User: The target is a DUF302 domain-containing protein from Polyangiaceae.
Target sequence: MKEHNRLRIERLTARYARRIEETRPTAEAEFLREFDALRERVLRPQMEEFAGELRKAGHAPRLVFDEGHGRPSIELALGLREATATRNVVGFCVIRWTGYPLQVLAYLEVNPTPFDLDRFARPADVSPERVEQLLVEAIEQILVCNAP
Starting minibinder, 66 residues: KFRIDIEFFIDTYYKRYPEGLTEEEVDRTEAYEHFVPPDQREAFRRLIPKMRRRARRAAARRRRRQ

Here is the predicted structure of the unmutated complex.
């Protein structure tokens, strides 16, 4: 590579990095607003539906918001009857992986080991159909792991 | 389809359990090693003794308060 081309590339990449840093706070605010909309319009209604089914079976499910200690989130705590003192939940949260922009993480916690279920680059990538699939799979796993 | 990602696990462990997990919970977690991606398993294995020591210290503190 010729030296003047190396210097040109270095200058272009530096300019690109400065532009990214200048727009980061606005992009994160938009991401968080989109997550709030996803949570209200899709996640909460679907989790309430599954909570209804769990109550019919005698469990004590609860929806818990913002449990991630500074991370926007919603989770369904199954509250299984006959299972005590352990954490069994399925949820969605906003998380930042080291060196990358914000993402939505779908997670599962079973007695109380945390599992990564799926990751989404944007809240708009989280479809109602995918949410239903993840909730069914997570609840099934929690029930299997807690079966006598 | 389910996996234990070491970065998510560590973040959750320290934020949600400031005194750590119990020894029983650590043993259960250790049994889930096969859910850890192969390239993260050594880091996971090194974490287990640290978690167990923390569990033992927390149990010892509870005994001293009796």
């Amino acid at each position: 590579m010729k030296e003047h081309n190396r210097l040109r590339i270095e200058r272009l990449t530096a300019r690109y990095a400065r532009r990214i840093e200048e727009t980061r706070p606005t992009a994160e605010a938009e991401f968080l607003r989109e997550f709030d909309a996803l949570r209200e319009r899709v996640l909460r209604p679907q989790m309430e539906e599954f909570a209804g089914e769990l109550r019919k079976a005698g469990h004590a499910p609860r929806l818990v918001f913002d449990e991630g200690h500074g991370r926007p989130s919603i989770e369904l705590a199954l509250g299984l009857r006959e299972a005590t003192a352990t954490r069994n939940v399925v949820g969605f949260c906003v998380i930042r992986w080291t060196g990358y922009p914000l993402q939505v993480l779908a997670y599962l916690e079973v007695n109380p080991t945390p599992f990564d279920l799926d990751r989404f680059a944007r809240p708009a990538d989280v479809s109602p159909e995918r949410v239903e699939q993840l909730l069914v799979e997570a609840i099934e796993q929690i029930l299997v792991c807690n079966a006598p | 389809k389910f996996r234990i990602d070491i970065e998510f696990f560590i973040d959750t462990y320290y934020k949600r359990y400031p005194e750590g997990l119990t020894e029983e919970e650590v043993d259960r977690t250790e049994a889930y090693e096969h859910f850890v991606p192969p390239d993260q398993r050594e880091a996971f294995r090194r974490l287990i003794p640290k978690m167990r020591r923390r569990a033992r210290r927390a149990a010892a503190r509870r005994r001293r308060r009796q």
Every structure and every binding outcome discussed here is a computer prediction, not a laboratory measurement.
Trial 1 joins three substitutions in the binder: F2->Y in the leading loop, L21->D in a later loop and Y32->F on helix 2. What happens?

Reply: Predicted binding is greatly reduced, so the starting design remains the best design so far. There, binder F2 rests against target L108, L117 and Q141, Y32 covers T113 and F115, and L21 only grazes P112. With all three changed, the model finds no dependable placement for them. The hydroxyl added at position 2 may suit its partly greasy surroundings poorly, but the three effects can't be separated.

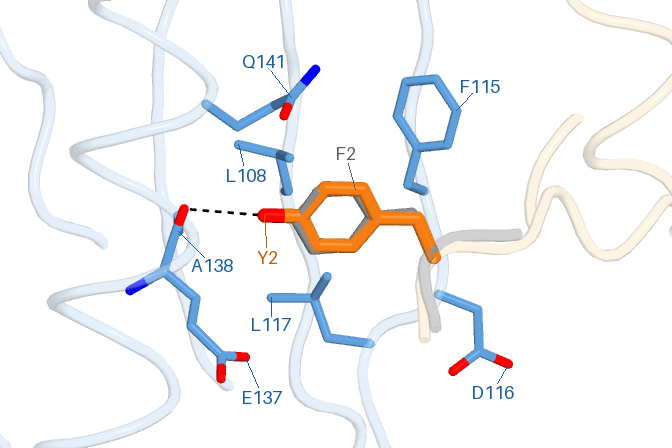
Close-up of F2->Y, with the old side chain gray, the new one orange and target residues including L108, L117 and Q141 blue. Throughout, dashed lines are the polar contacts of just the one model drawn; the text goes by what most predictions agree on, which may be fewer bonds.

User: Trial 2 is I4->M+F8->Y+F35->M: one loop position, one on helix 1 and one on helix 2. How does it fare?

Reply: Predicted binding is reduced, and the substitutions are dropped. Yet the new side chains keep their neighbors: M4 still meets target T113 and F115, M35 still meets F115, and Y8 holds W97, L105, Y107 and P114 while adding F115. What disappears is nearby, where binder E7 loses its hydrogen bonds to T98. That loss may contribute, though the contacts don't show which substitution is to blame.

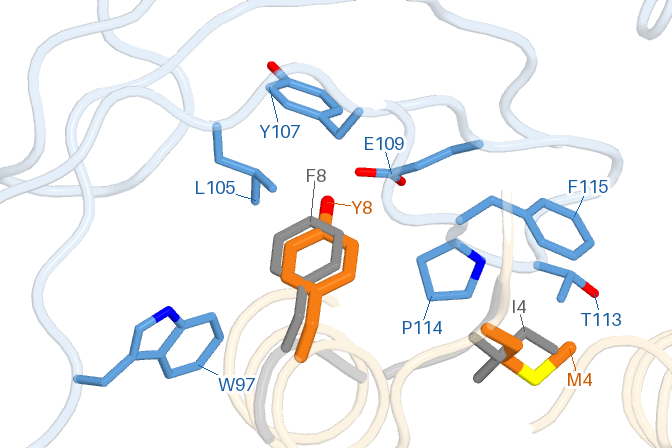
Close-up of F8->Y and I4->M beside target residues W97, L105, Y107, T113, P114 and F115.

User: Trial 3 changes one residue on helix 1, R16->Y. Does swapping a charge for an aromatic ring help?

Reply: Predicted binding is improved, and Y16 is carried forward in the new best design so far. R16 had salt bridges with target E67 and E109 but also sat near R87, a like charge. Y16 gives up the salt bridges; its side chain hydrogen-bonds to the backbone of E67 and H69 and lies against H69 and R87. Removing the repulsion with R87 is a plausible reason. Around it, binder D11 gains a hydrogen bond to H69, and Y17 gains one to the backbone of R87.

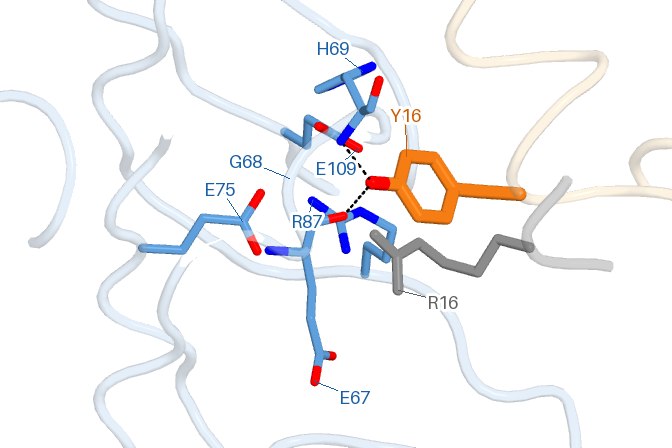
Close-up of R16->Y beside target residues E67, G68, H69, E75, R87 and E109.

User: Trial 4 is D11->E, also on helix 1. The charge stays and the side chain grows. Is that tolerated?

Reply: No: predicted binding is greatly reduced, and D11 stays. In the best design so far, D11 hydrogen-bonds to target H69; E11 has no reliably modelled position. Since the charge is the same, the extra length is the likelier problem.

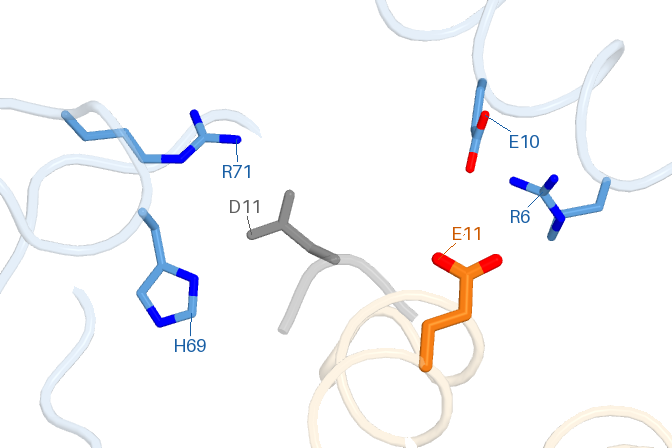
Close-up of D11->E, laid onto the earlier design's pose, near target residues H69 and R71.

User: Trial 5 pairs E7->D on helix 1 with E25->L on helix 2. What is the result?

Reply: Predicted binding is greatly reduced, and neither substitution is kept. E7 lies along target W97 and hydrogen-bonds to T98, both to its side chain and to its backbone, while E25 rests on P112. Neither replacement settles into a trustworthy pose. Aspartate may be too short to serve both W97 and T98, but the pair leaves the share of E25->L unknown.

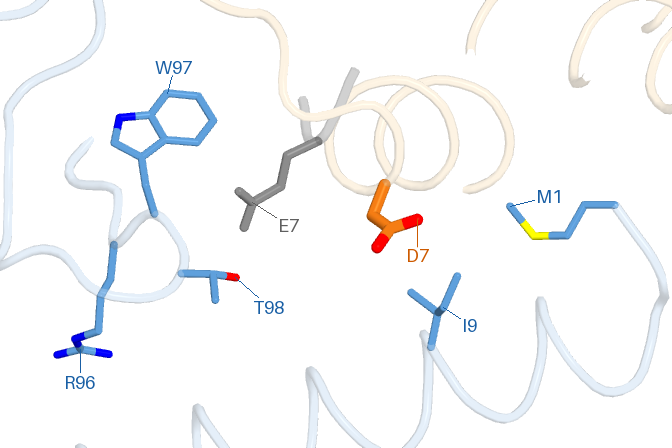
Close-up of E7->D, laid onto the earlier design's pose, near target residues R96, W97 and T98.

User: Trial 6 is R3->F+K15->R+Y16->R, which touches the first loop and two neighbors on helix 1. What does it do?

Reply: Predicted binding is reduced, so Y16 and the other two originals remain. F3 keeps its backbone hydrogen bond with target D116 but loses the salt bridge there. K15 had rested on H69, whereas R15 now sits near the like charge of R71. R16 forms salt bridges with E75 and E109, yet returns close to R87. Binder F8, D11 and T12 also lose their contacts with H69. Crowding positive charges near R71 and R87 may be part of the cost, though the three changes are not isolated.

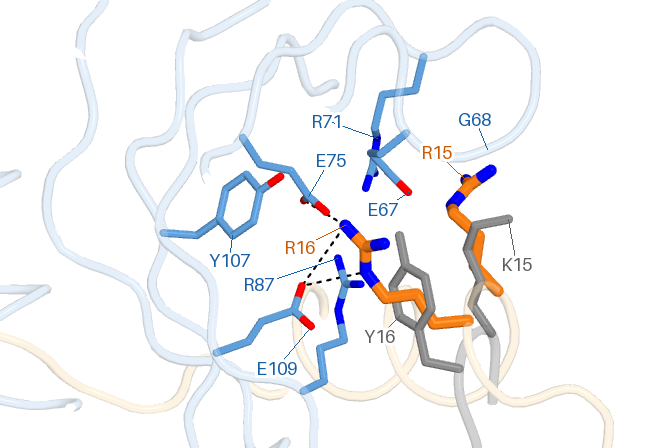
Close-up of Y16->R and K15->R beside target residues E67, R71, E75, R87 and E109.

User: Trial 7 tries K15->R again, now with F35->N on helix 2 and with Y16 in place. Does the setting matter?

Reply: Predicted binding is improved, and both substitutions enter the best design so far. R15 still rests on target H69 and now hydrogen-bonds to its backbone, where K15 only made contact. N35 keeps just a light touch on F115, which F35 had covered more fully. Arginine's greater capacity for hydrogen bonding may explain the gain, but the pair doesn't prove it.

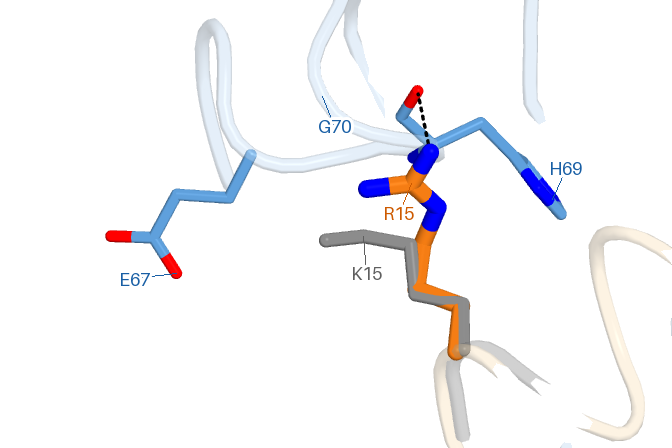
Close-up of K15->R beside target residues E67, H69 and G70.

User: Trial 8 combines E7->Q on helix 1 with L21->M in the loop between the helices. Is the charge at position 7 needed?

Reply: Predicted binding is reduced, and both substitutions are discarded. Q7 stays against target W97 but loses E7's hydrogen bond to T98, and M21 touches P112 more lightly than L21 did. Elsewhere, Y17 loses its hydrogen bond to the backbone of R87, while T29 gains one to T113. The lost hydrogen bonds may outweigh the new one; whether charge itself matters stays open.

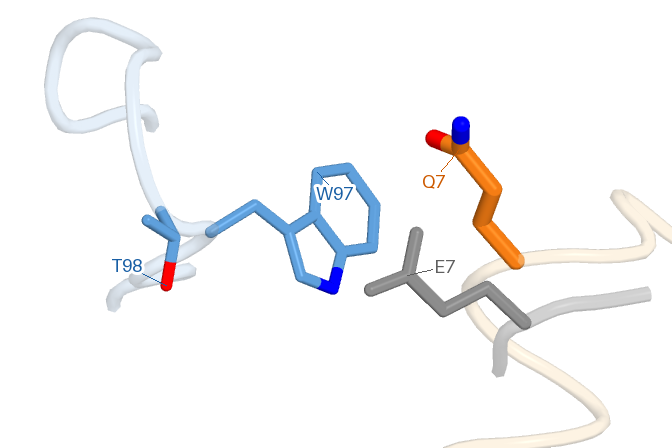
Close-up of E7->Q beside target residues W97 and T98.

User: Trial 9 is E7->G+F9->M+E25->H, with two substitutions on helix 1 and one on helix 2. Where does that lead?

Reply: Predicted binding is improved, and all three are carried forward. G7 has no lasting contact with the target, so E7's links to W97 and T98 are gone. M9 still rests on P114, as F9 did. H25 lies against T86 and P112, without the hydrogen bond E25 made to T86. Small gains appear elsewhere: F2 reaches E137, T12 reaches E109 and Y13 reaches P112. These contacts don't clearly explain the result, and none of the three can claim it alone.

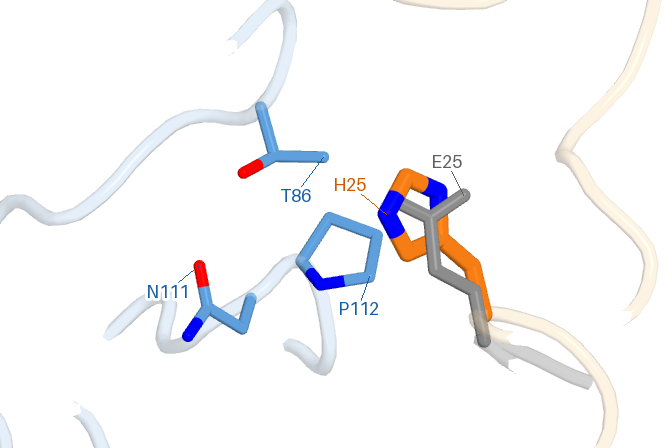
Close-up of E25->H beside target residues T86, N111 and P112.

User: Trial 10 makes a single substitution on helix 1, T12->V, between side chains of similar size. Does it matter?

Reply: It matters a great deal: predicted binding is greatly reduced, and T12 stays. T12 sits against target E109 and P114, while V12 has no settled pose. Because size barely changes, the loss of a polar group beside charged E109 is a reasonable suspect.

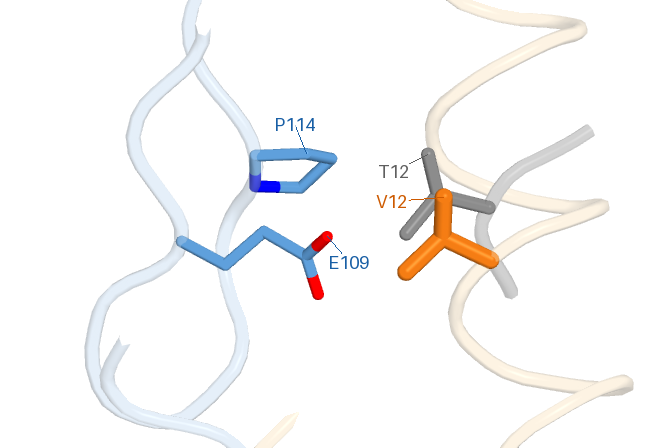
Close-up of T12->V, laid onto the earlier design's pose, near target residues E109 and P114.

User: Trial 11 is F2->H+D5->S+Y13->F, with two changes in the first loop and one on helix 1. How does this combination do?

Reply: Predicted binding is greatly reduced, and the best design so far stands. There, F2 nestles among target L108, F115, L117, E137 and Q141; D5 pairs with R119 in a salt bridge, despite lying near like-charged D116; and Y13 meets P112 and P114. None of the replacements is placed with confidence. Serine cannot supply D5's charge, and histidine is more polar than phenylalanine, so either could hurt.

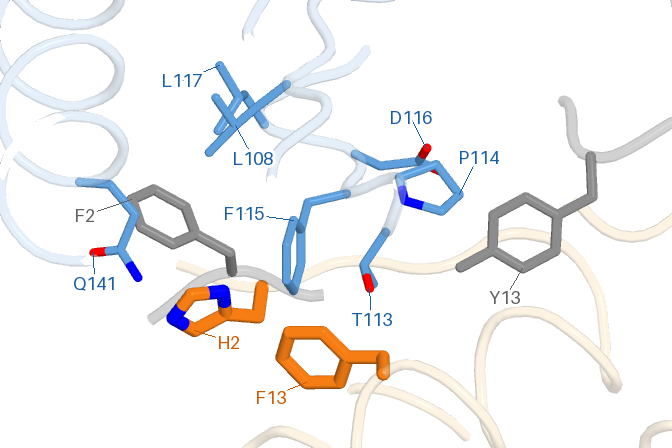
Close-up of F2->H and Y13->F near target residues L108, P114, F115, L117 and Q141.

User: Trial 12 returns to helix 2 with N35->M alone. Does a greasier side chain do better there?

Reply: Predicted binding is unchanged, so N35 is retained. Both N35 and M35 lie against target F115. The position appears to tolerate either a polar or a greasy side chain.

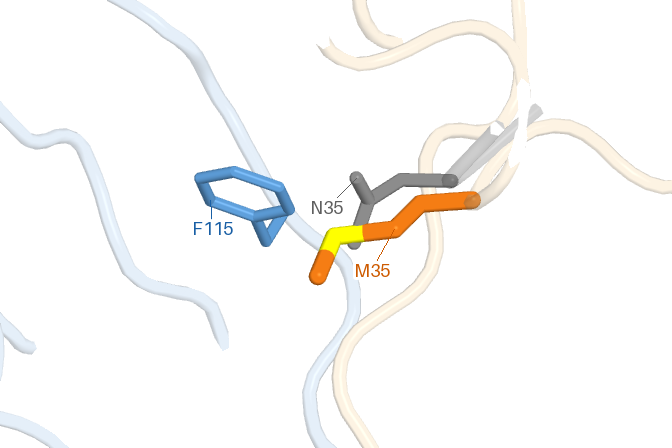
Close-up of N35->M beside target residue F115.

User: Trial 13 is I4->S, a lone change in the first loop. What follows?

Reply: Predicted binding is greatly reduced, and I4 remains. It sits against target T113 and F115, and S4 gives no dependable pose. Serine is smaller and more polar, so it probably makes a poor partner for F115.

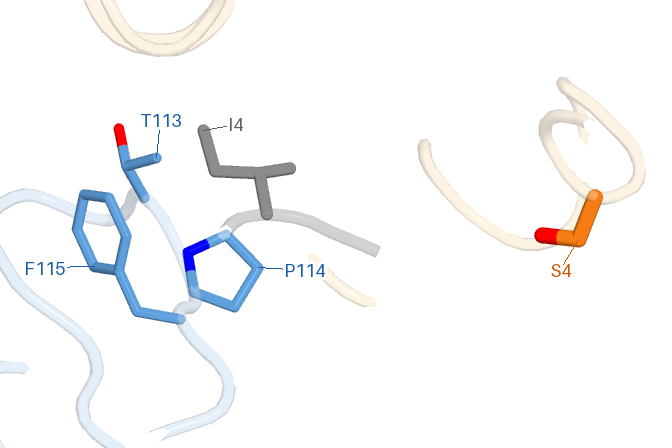
Close-up of I4->S, laid onto the earlier design's pose, near target residues T113, P114 and F115.

User: Trial 14 changes helix 2 by Y32->N alone. Can a small polar residue stand in for the ring?

Reply: Apparently not: predicted binding is greatly reduced, and Y32 is kept. Y32 spreads over target T113 and F115, where N32 makes only faint contact. Losing the aromatic bulk is the likely reason.

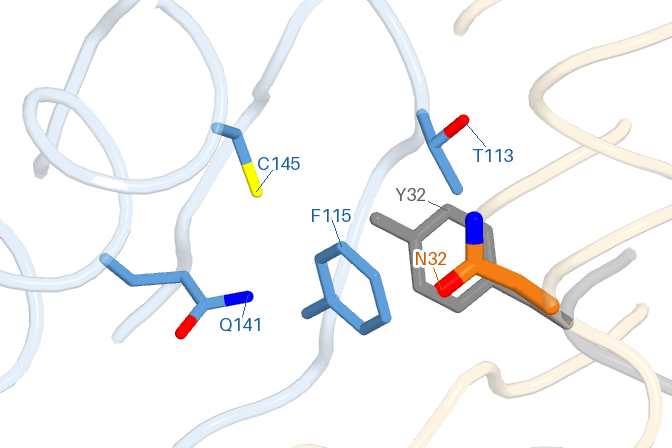
Close-up of Y32->N beside target residues T113, F115, Q141 and C145.

User: Trial 15 joins Y16->F on helix 1 to T29->R on helix 2. What is predicted?

Reply: Predicted binding is greatly reduced, and neither substitution is adopted. Y16 lies against target E67 and R87, and T29 only brushes T113; the model places neither replacement firmly. F16 keeps the ring but lacks the hydroxyl, while R29 brings bulk and charge. Either might do the damage.

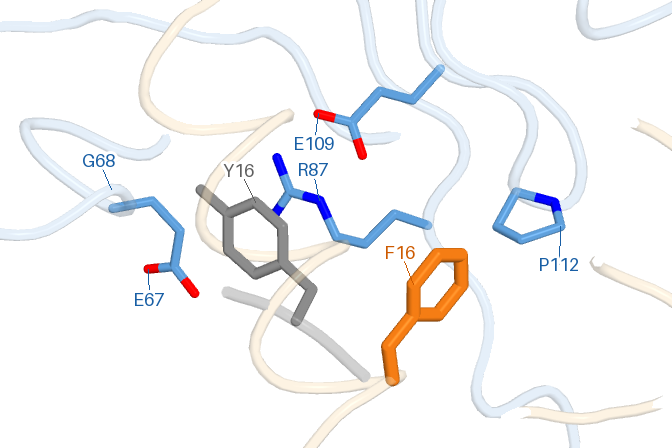
Close-up of Y16->F, laid onto the earlier design's pose, near target residues E67, G68, R87 and E109.

User: Trial 16 changes two charged residues in the first loop, R3->K+D5->R. How does the target respond?

Reply: Predicted binding is greatly reduced, and R3 and D5 stay. R3 joins target D116 through a backbone hydrogen bond and a salt bridge, with like-charged R119 nearby, and D5 forms a salt bridge with R119. Neither new side chain has a reliable pose. Reversing the charge at position 5 would set it against R119, a likely penalty, though R3->K is not ruled out.

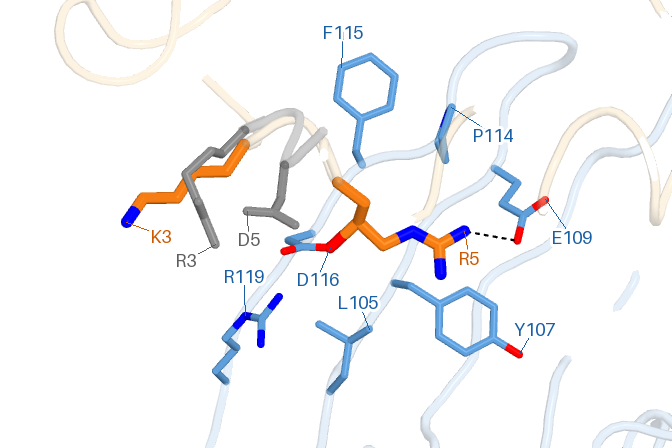
Close-up of D5->R and R3->K near target residues F115, D116 and R119.

User: Trial 17 is R3->T on its own. Is the salt bridge to D116 essential?

Reply: It seems not: predicted binding is unchanged, and R3 is retained. T3 keeps the backbone hydrogen bond with target D116 but not the salt bridge, and F2 loses its contact with E137. Relief from the like charge of R119 may offset what is lost.

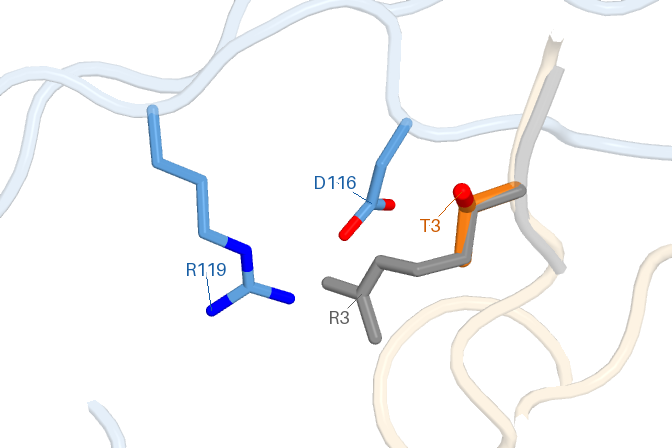
Close-up of R3->T beside target residues D116 and R119.

User: Trial 18 pairs R3->Y in the loop with F8->W on helix 1. Does a larger ring at position 8 pay off?

Reply: Predicted binding is unchanged, so the best design so far keeps R3 and F8. Y3 holds the backbone hydrogen bond with target D116. W8 stays with W97, L105 and Y107, adds H69, C93 and I95, and gives up P114. The wider contact brings no net gain, perhaps because something else is lost in exchange.

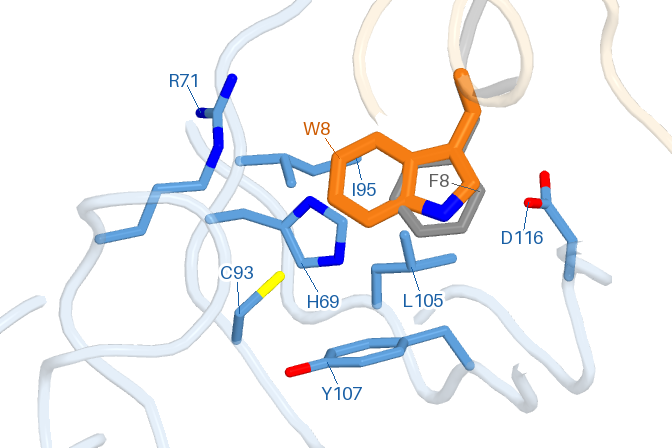
Close-up of F8->W beside target residues H69, C93, I95, W97, L105 and Y107.

User: Trial 19 puts arginine at two aromatic positions, F8->R on helix 1 and Y32->R on helix 2. What happens?

Reply: Predicted binding is greatly reduced, and both aromatics stay. F8 sits among target W97, L105, Y107 and P114, and Y32 against T113 and F115; neither arginine finds a steady place. Charge probably suits these largely greasy and aromatic surroundings badly.

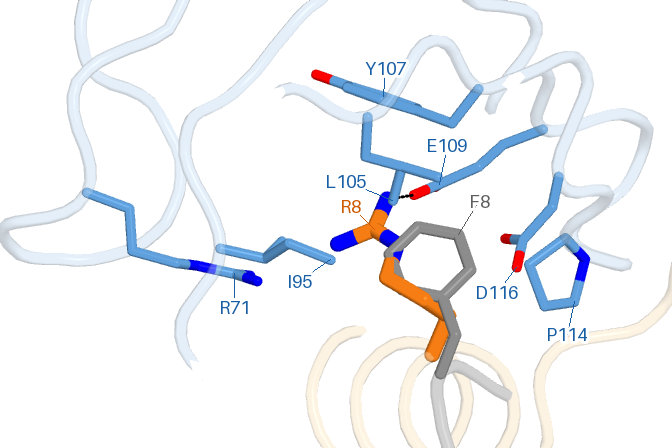
Close-up of F8->R near target residues I95, L105, Y107, E109 and P114.

User: Which design stands at the end, and how does it compare with the start?

Reply: The design from trial 9 stands. It carries E7->G+F9->M+K15->R+R16->Y+E25->H+F35->N, and its predicted binding is greatly improved over the start.
Final design: KFRIDIGFMIDTYYRYYPEGLTEEHVDRTEAYEHNVPPDQREAFRRLIPKMRRRARRAAARRRRRQ

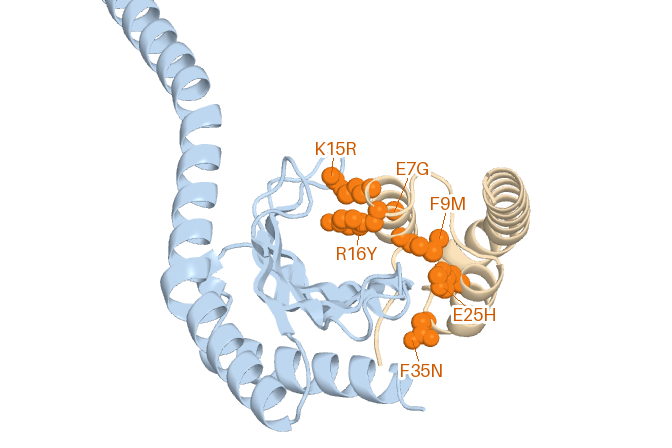
The whole final complex, with the target pale blue, the binder pale orange and the side chains that differ from the start shown as orange spheres.

User: What, then, does this target want from a binder?

Reply: The predictions favor a greasy and aromatic core. Binder I4 and Y32 share target T113 and F115, and the single changes I4->S and Y32->N both cost heavily. F2 belongs with L108, F115 and L117; tyrosine and histidine there appear only in failing combinations, so the evidence is suggestive. Position 8 favors a large aromatic facing W97, L105 and Y107: tryptophan holds level alongside R3->Y, while arginine appears in a combination that fails badly.

Helix 1 also needs precise polar residues. D11 and T12 each resist a close substitute made alone, glutamate and valine. At position 16, tyrosine beats arginine near R87, and its hydroxyl may matter. Arginine at 15 accompanies an improvement once Y16 is present, but not when arginine also sits at 16.

Some positions are forgiving. Position 3 accepts threonine, apparently because the backbone hydrogen bond with D116 survives, and position 35 accepts asparagine or methionine. Position 7 can be glycine in the best combination, though aspartate and glutamine appear in weaker ones. It is also prudent to keep D5 opposite R119, though it was never changed alone.

The main things to avoid are small polar side chains against F115, arginine in the aromatic core, and the assumption that a near-identical residue is a safe swap.